A minibinder against a Lactiplantibacillus plantarum flavodoxin family protein

The target, a flavodoxin family protein from Lactiplantibacillus plantarum: MNTQLPKGRGAISDGKDTNLNEAPTRFITKNAKTLVIYFSRSGNTEYQAKIAQKVLHADSYELIAKNSYPTDYDATVSRSNQEQAGSLPQLVTDDLPNFDQYDLLLLGSPIWGMTLANPMQKFLEQFGSQLGGKRIAEFTTNAGFGAGC

The starting binder, 70 residues long: MSIEEFLSSINGKVVSKKRLEEILKYLKDKGAKVLYDDDNIMFLKLGDYIIMINKSKDSATITVFEHRNN

Computed backbone of the complex, before any changes:
């Protein structure tokens, strides 16, 4: 089964994605019962996650790959395809909040190759067993990485 | 169909903009209140349920979950 991202189609990035120029989101309090966990490359998922954080009065945590994705679109697609065929990316995880505080996790990700982006897949692979007993909801953004029309 | 059955039927779905308009009319007729609405995202509350709608150019994705503000 080929799950690779289509080359030359999908979201257009001008290399000025604000996500790459800012510290990752770490909005963690002692009282929230909902945590938004998200990965964003183009900023679209981050925008929607920030709205969700405010509407739900939630904490928010941005997933970051240990090795940042390149700004070049085709380089990102090539790396994503290699990761999907081999090993998903390592994540920065040493500052994750204690999951025990939350009863709802809202997971946000762009769609890469008809599935969640590789960092979110890695999060679920690595931490999914620790999420038992919690409600899990997912939202995705389809900013041009899928079939059009 | 009960409200819960309807919400279950739309949860996780990608819908056309026309279908979204039908869904929104139904939800509002059942008493849903809009919590937030812009070009990219909408949240509605119906009882203890949140209906989150992620909008794209030609479609929308619907996510339904229980959330209590207490």
């Amino acid at each position: 089964m080929n799950t690779q991202l289509p080359k030359g189609r999908g979201a257009i990035s001008d290399g000025k994605d604000t996500n790459l120029n800012e510290a990752p989101t770490r909005f963690i309090t002692k009282n929230a019962k909902t945590l938004v966990i998200y990965f964003s490359r183009s900023g679209n998922t981050e925008y929607q996650a920030k709205i969700a954080q405010k509407v739900l009065h939630a904490d928010s945590y941005e997933l970051i790959a240990k090795n940042s994705y390149p700004t070049d679109y085709d380089a990102t697609v090539s790396r994503s395809n290699q990761e999907q065929a081999g090993s998903l990316p390592q994540l920065v995880t040493d500052d994750l909040p204690n999951f025990d505080q939350y009863d709802l996790l809202l997971l946000g990700s762009p769609i890469w190759g008809m599935t969640l982006a590789n960092p979110m897949q890695k999060f679920l692979e690595q931490f999914g067993s620790q999420l038992g007993g919690k409600r899990i909801a997912e939202f995705t953004t389809n900013a041009g990485f899928g079939a059009g029309c | 169909m009960s409200i819960e059955e309807f919400l279950s039927s739309i949860n996780g779905k990608v819908v056309s903009k026309k279908r979204l308009e039908e869904i929104l009319k139904y939800l509002k007729d059942k008493g849903a209140k809009v919590l937030y609405d812009d070009d990219n995202i909408m949240f509605l509350k119906l009882g203890d349920y949140i209906i989150m709608i992620n909008k794209s150019k030609d479609s929308a994705t619907i996510t339904v979950f229980e959330h209590r503000n207490n």

The target site combines a helical face (Tyr47, Gln48, Ile51, Ala52, Val55, Leu56) with strand residues, including Thr34, Leu104, Leu106 and the stretch from Arg135 to Thr141. The binder meets it mainly with its own strands. All structures and binding outcomes here come from computation, not from measurement. Every change is made in the binder, and each design is built on and compared with the best design so far.

With L35M + M52A, predicted affinity stays about level. Binder Met35 only grazes target Val55, which Leu35 packed against. Binder Ala52 keeps target Phe139 but loses Leu106. Meanwhile, binder Ile41 and Phe43 gain contact with Phe139, which may compensate. Neither change is kept.

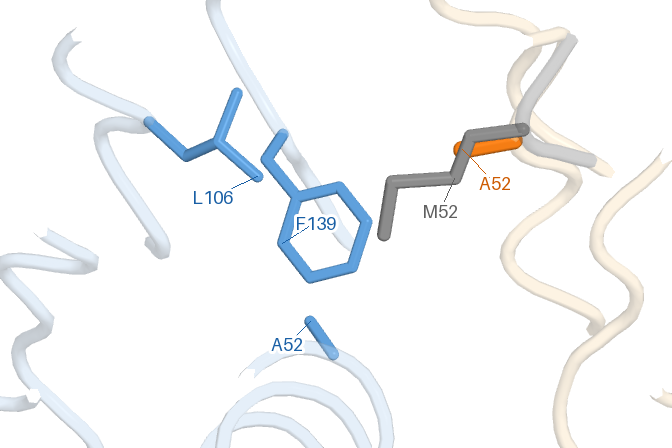
M52A near target Ala52, Leu106 and Phe139, with the old side chain gray, the new one orange and the target's residues blue. Each close-up shows one of several predicted models, with close polar atoms joined by dashes; the text counts only contacts that most of the models share.

N40D + I41L leaves computed binding essentially unchanged. Binder loop residue 40 makes only glancing contact as either Asn or Asp. Leu41 rests on target Gln48 and Ile51 just as Ile41 did, so these similar hydrophobic side chains seem interchangeable here. The starting design stays.

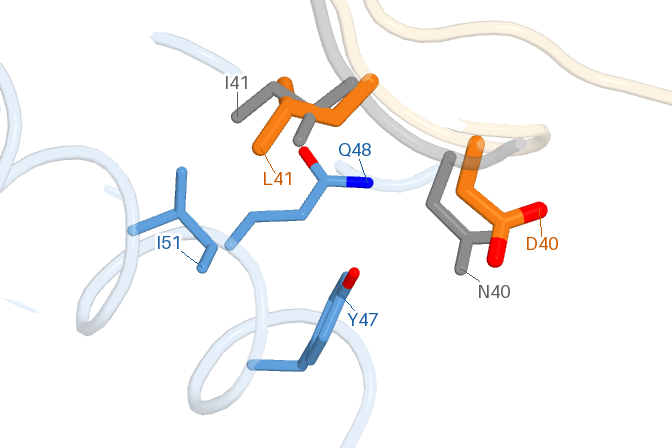
I41L and N40D with target Tyr47, Gln48 and Ile51.

The predicted effect of N40L + M52I is negative. Binder Leu40 gains packing on target Tyr47, while Ile52 holds target Leu106 but loses Phe139. Since the tolerated Ala52 kept Phe139, that contact may be the more valuable, though either change could be responsible.

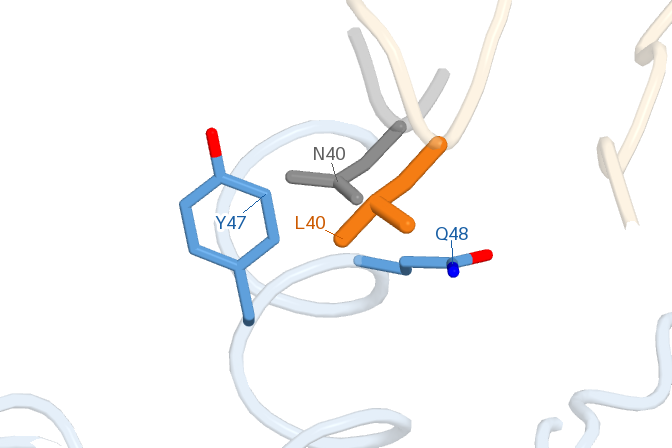
N40L with target Tyr47 and Gln48.

F65L + E66D makes predicted affinity fall. Binder Phe65 spans target Leu56, Leu104 and Ala137, whereas the smaller Leu misses Ala137. Binder Asp66 loses the backbone hydrogen bond and most of the packing that Glu66 had with target Arg135. The binder also shifts, breaking contacts with target Val55 and Thr34, which suggests that this strand helps seat the whole interface.

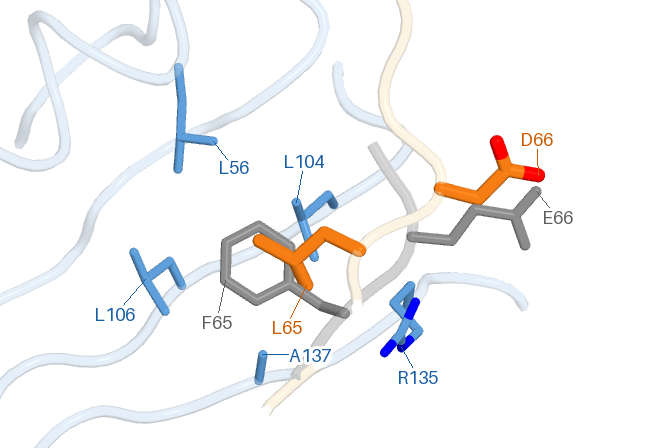
F65L and E66D with target Leu56, Leu104, Leu106, Arg135 and Ala137.

For Y36H + M52Q, computed binding goes down. Binder Tyr36 covers target Ile51 and Val55, but the smaller His reaches only Ile51. Binder Gln52 keeps target Phe139 and loses Leu106. Both changes bring more polar groups to hydrophobic surfaces, a plausible cost that new packing of binder Asp38 on target Tyr47 does not offset.

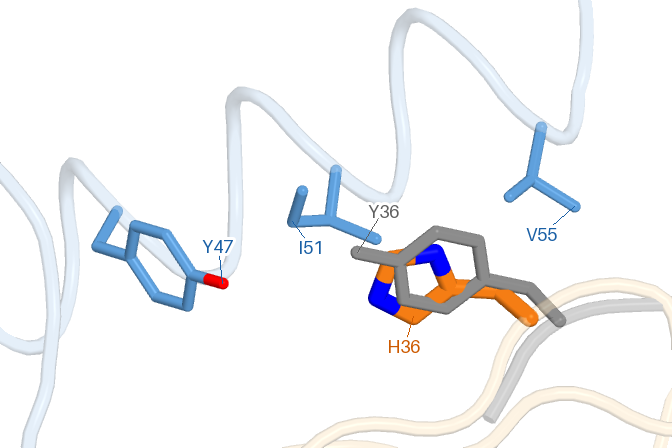
Y36H with target Tyr47, Ile51 and Val55.

Y36T + T63Q has a negative predicted effect. Binder Thr36 still touches target Ile51 and Val55. Binder Gln63 keeps the hydrogen bond that Thr63 made to the backbone of target Glu138 and adds packing on Ala137. Further contacts appear elsewhere, so the contacts do not explain the decline, although Thr can bury less surface than Tyr.

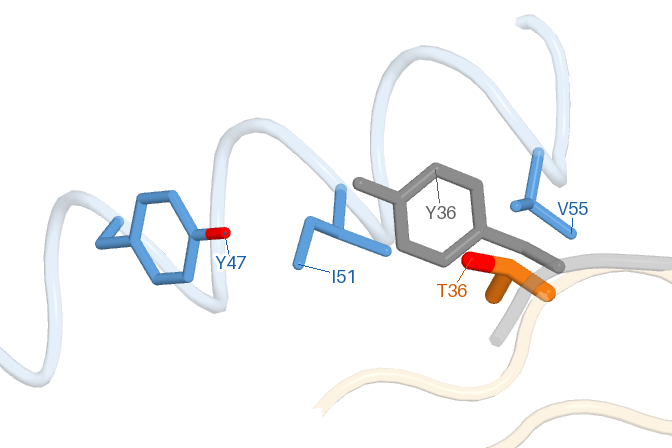
Y36T with target Tyr47, Ile51 and Val55.

With F65M + E66H, predicted affinity falls sharply. Binder Met65 retains target Leu104 and Ala137 but lets go of Leu56. Binder His66 keeps the backbone hydrogen bond to target Arg135, without the packing or the complementary negative charge of Glu. A flexible chain may fill this hydrophobic patch less well than a ring, but the two changes cannot be separated.

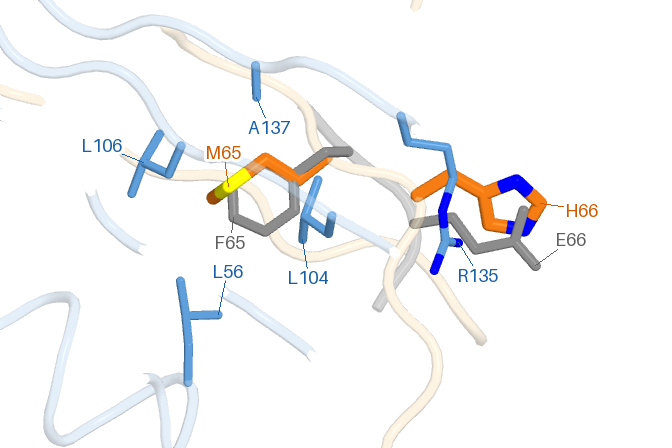
F65M and E66H with target Leu56, Leu104, Leu106, Arg135 and Ala137.

I41T + T63Q lowers computed binding. Binder Thr41 still packs on target Gln48 and Ile51 and adds a hydrogen bond to Gln48, but it brings a hydroxyl beside a hydrophobic residue. Binder Gln63 this time packs on target Glu138 without the backbone hydrogen bond. Both designs with Gln63 fare worse, hinting that the short Thr suits this strand position better.

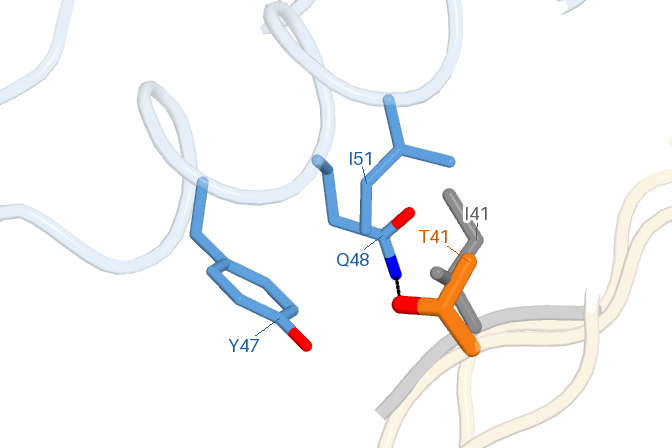
I41T with target Tyr47, Gln48 and Ile51.

The predicted effect of K55E + H67F is strongly negative. No reliable binding arrangement emerges, so the new contacts are unknown. Binder His67 hydrogen-bonds to target Thr34 and the backbone of Leu56, which a Phe side chain cannot do. That is a likely cause, but the charge reversal at binder Lys55 could contribute, even though this residue has no stable target contact.

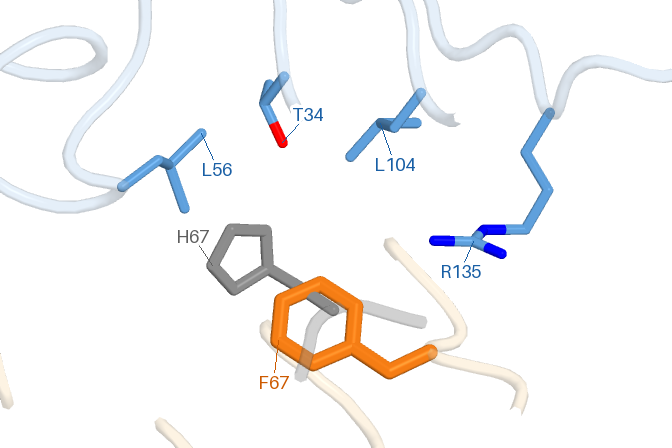
H67F, laid onto the earlier design's pose, with target Thr34, Leu56, Leu104 and Arg135.

Predicted affinity drops with D38E + H67V. Binder Val67 loses both of the histidine's hydrogen bonds and merely brushes target Leu104 and Arg135. The longer binder Glu38 loses the hydrogen bond from Asp38 to target Tyr47, although neighboring Asp39 takes it over. That replacement makes position 67 the likelier source of the loss.

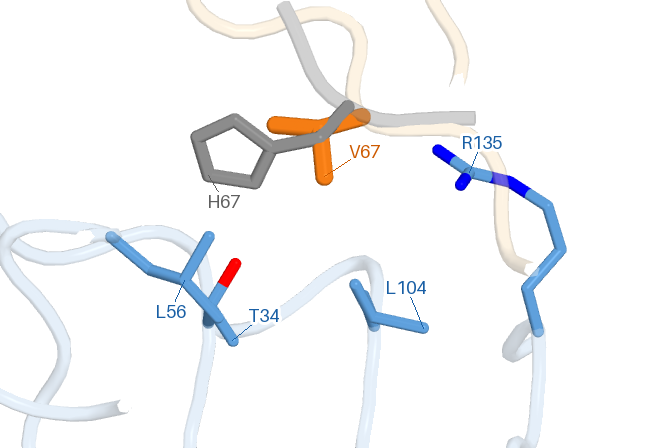
H67V with target Thr34, Leu56, Leu104 and Arg135.

With N40F + I62V, computed binding goes up. Where binder Asn40 hardly met the target, Phe40 packs on target Thr3, Leu5 and Tyr47 and makes a backbone hydrogen bond to Gln48. The broad ring apparently covers surface that Asp and Leu did not. Binder residue 62 has no lasting target contact as Ile or Val, so Phe40 is the probable contributor, though it is not tested alone. Both changes carry forward in the new best design so far.

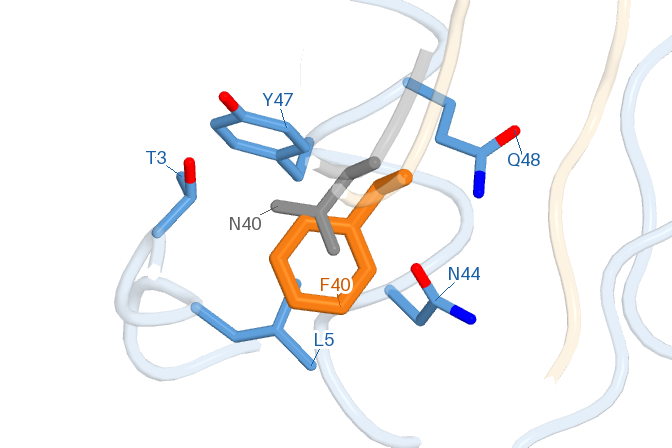
N40F with target Thr3, Leu5, Asn44, Tyr47 and Gln48.

F43W + R68K sends predicted affinity steeply down. Binder Trp43 adds target Leu56 to the Ile51, Ala52 and Val55 that Phe43 touched. However, binder Tyr36 loses target Val55, Phe40 loses Tyr47 and Met52 loses Leu106, as though the larger ring displaces its neighbors. Binder Lys68 also gives up the salt bridge from Arg68 to target Asp103, while escaping the like charge of Arg135. Crowding and the lost salt bridge may both matter.

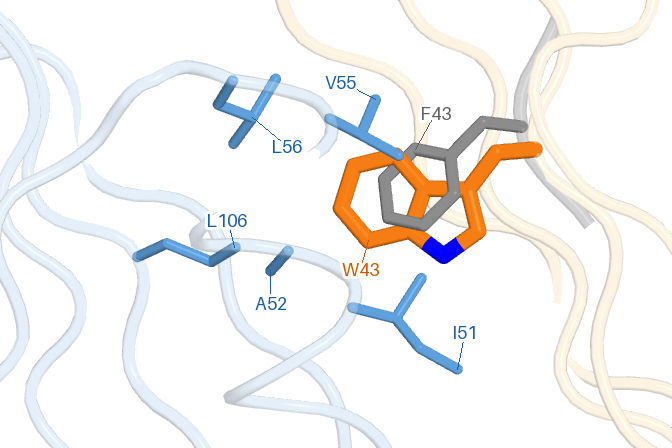
F43W with target Ile51, Ala52, Val55, Leu56 and Leu106.

For N54S + H67Q, the predicted effect is positive. Binder Ser54 keeps the hydrogen bond to target Gln48 and trades packing on Phe139 for a hydrogen bond to the backbone of Thr140. Binder Gln67 preserves both of the histidine's hydrogen bonds and its packing on target Leu56, and also reaches Leu104. Target Leu106 passes from binder Met52 to Phe65. Either change could be helping, and both join the best design so far.

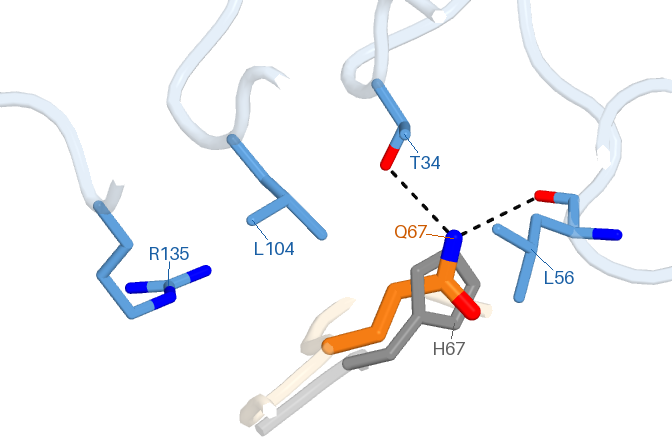
H67Q with target Thr34, Leu56, Leu104 and Arg135.

Computed binding barely moves with I50V + Q67Y. The shorter binder Val50 nearly loses target Leu56. Binder Tyr67 gives up target Thr34 and Leu104 but still packs on Leu56 and hydrogen-bonds to its backbone. A ring can therefore fit at 67, and the bond to Leu56 may matter more than the one to Thr34. The design keeps Ile50 and Gln67.

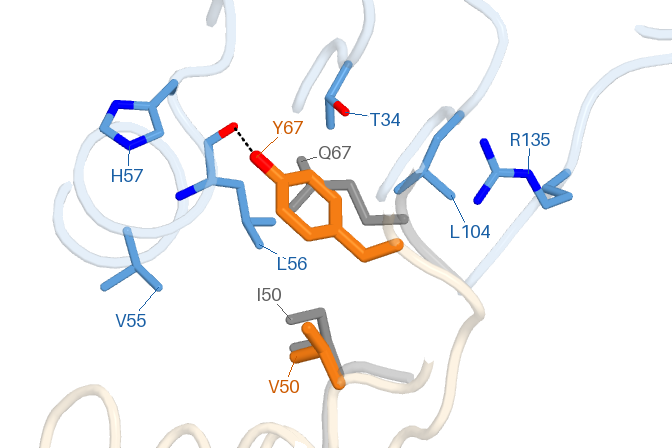
Q67Y and I50V with target Thr34, Val55, Leu56, His57, Leu104 and Arg135.

T61N + F65V brings predicted affinity down. Binder Asn61 gains a hydrogen bond to target Thr140, which Thr61 only skimmed. Binder Val65, however, keeps just target Leu104, losing Leu56, Leu106 and Ala137, and binder Tyr36 slips off target Val55. The lost hydrophobic packing probably outweighs the new bond.

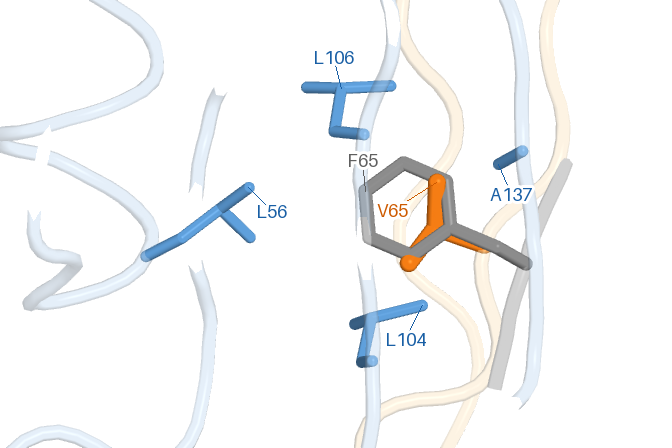
F65V with target Leu56, Leu104, Leu106 and Ala137.

With S54H + T61Q, computed binding declines. Binder His54 keeps the hydrogen bond to target Gln48 and packs on Phe139, but loses the bond to the Thr140 backbone. Binder Gln61 makes its own hydrogen bond to Thr140, without making up the difference. A small side chain may fit better at 54, though lengthening residue 61 could also be costly.

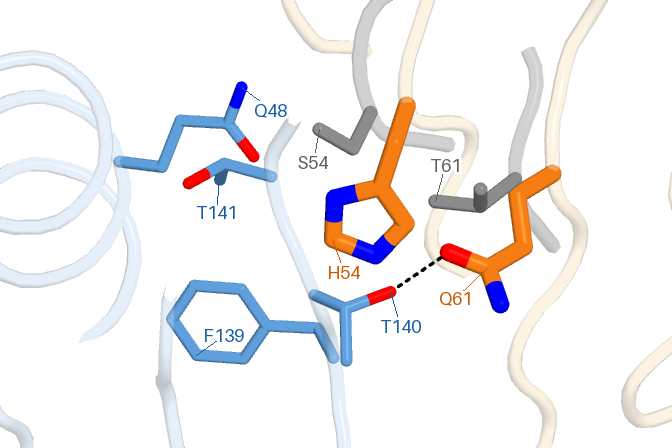
S54H and T61Q with target Gln48, Phe139, Thr140 and Thr141.

The best design overall carries N40F + N54S + I62V + H67Q. Its predicted binding is far better than that of the start, and its interface is modelled with confidence.

Its sequence: MSIEEFLSSINGKVVSKKRLEEILKYLKDKGAKVLYDDDFIMFLKLGDYIIMISKSKDSATVTVFEQRNN

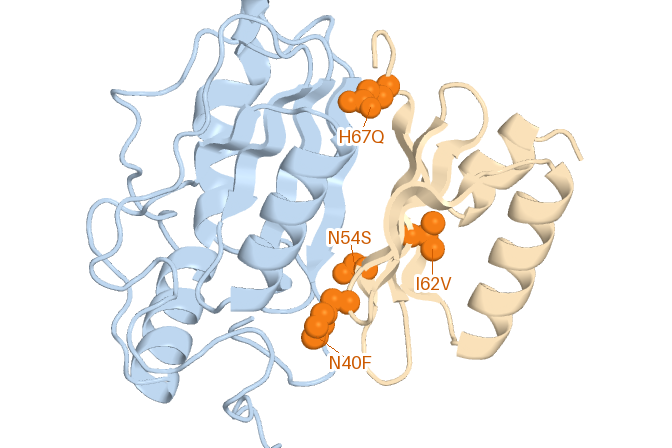
The whole final complex, with the target pale blue, the binder pale orange and the side chains that differ from the start as orange spheres.

Against this target, the predictions favor a hydrophobic center bordered by hydrogen bonds, with the caution that every change was tested in a pair. Along the target helix from Tyr47 to Leu56, they favor binder Phe40, Tyr36 and Phe43, with Ile or Leu at 41. Over target Leu56, Leu104, Leu106 and Ala137 they favor binder Phe65, since every design replacing it fares worse. Binder position 52 tolerates Met or Ala against target Phe139.

At the borders, the predictions favor a small binder Ser54 bonding to target Gln48 and Thr140, Thr63 bonding to the Glu138 backbone, and Glu66 beside Arg135. Binder position 67 appears to need a side chain that can hydrogen-bond to the backbone of target Leu56, as Gln, His and Tyr do. The predictions argue against purely nonpolar residues at 67, smaller rings or chains at 36 and 65, polar replacements at 41 and 52, longer side chains at 61 and 63, and Trp43 combined with the loss of Arg68.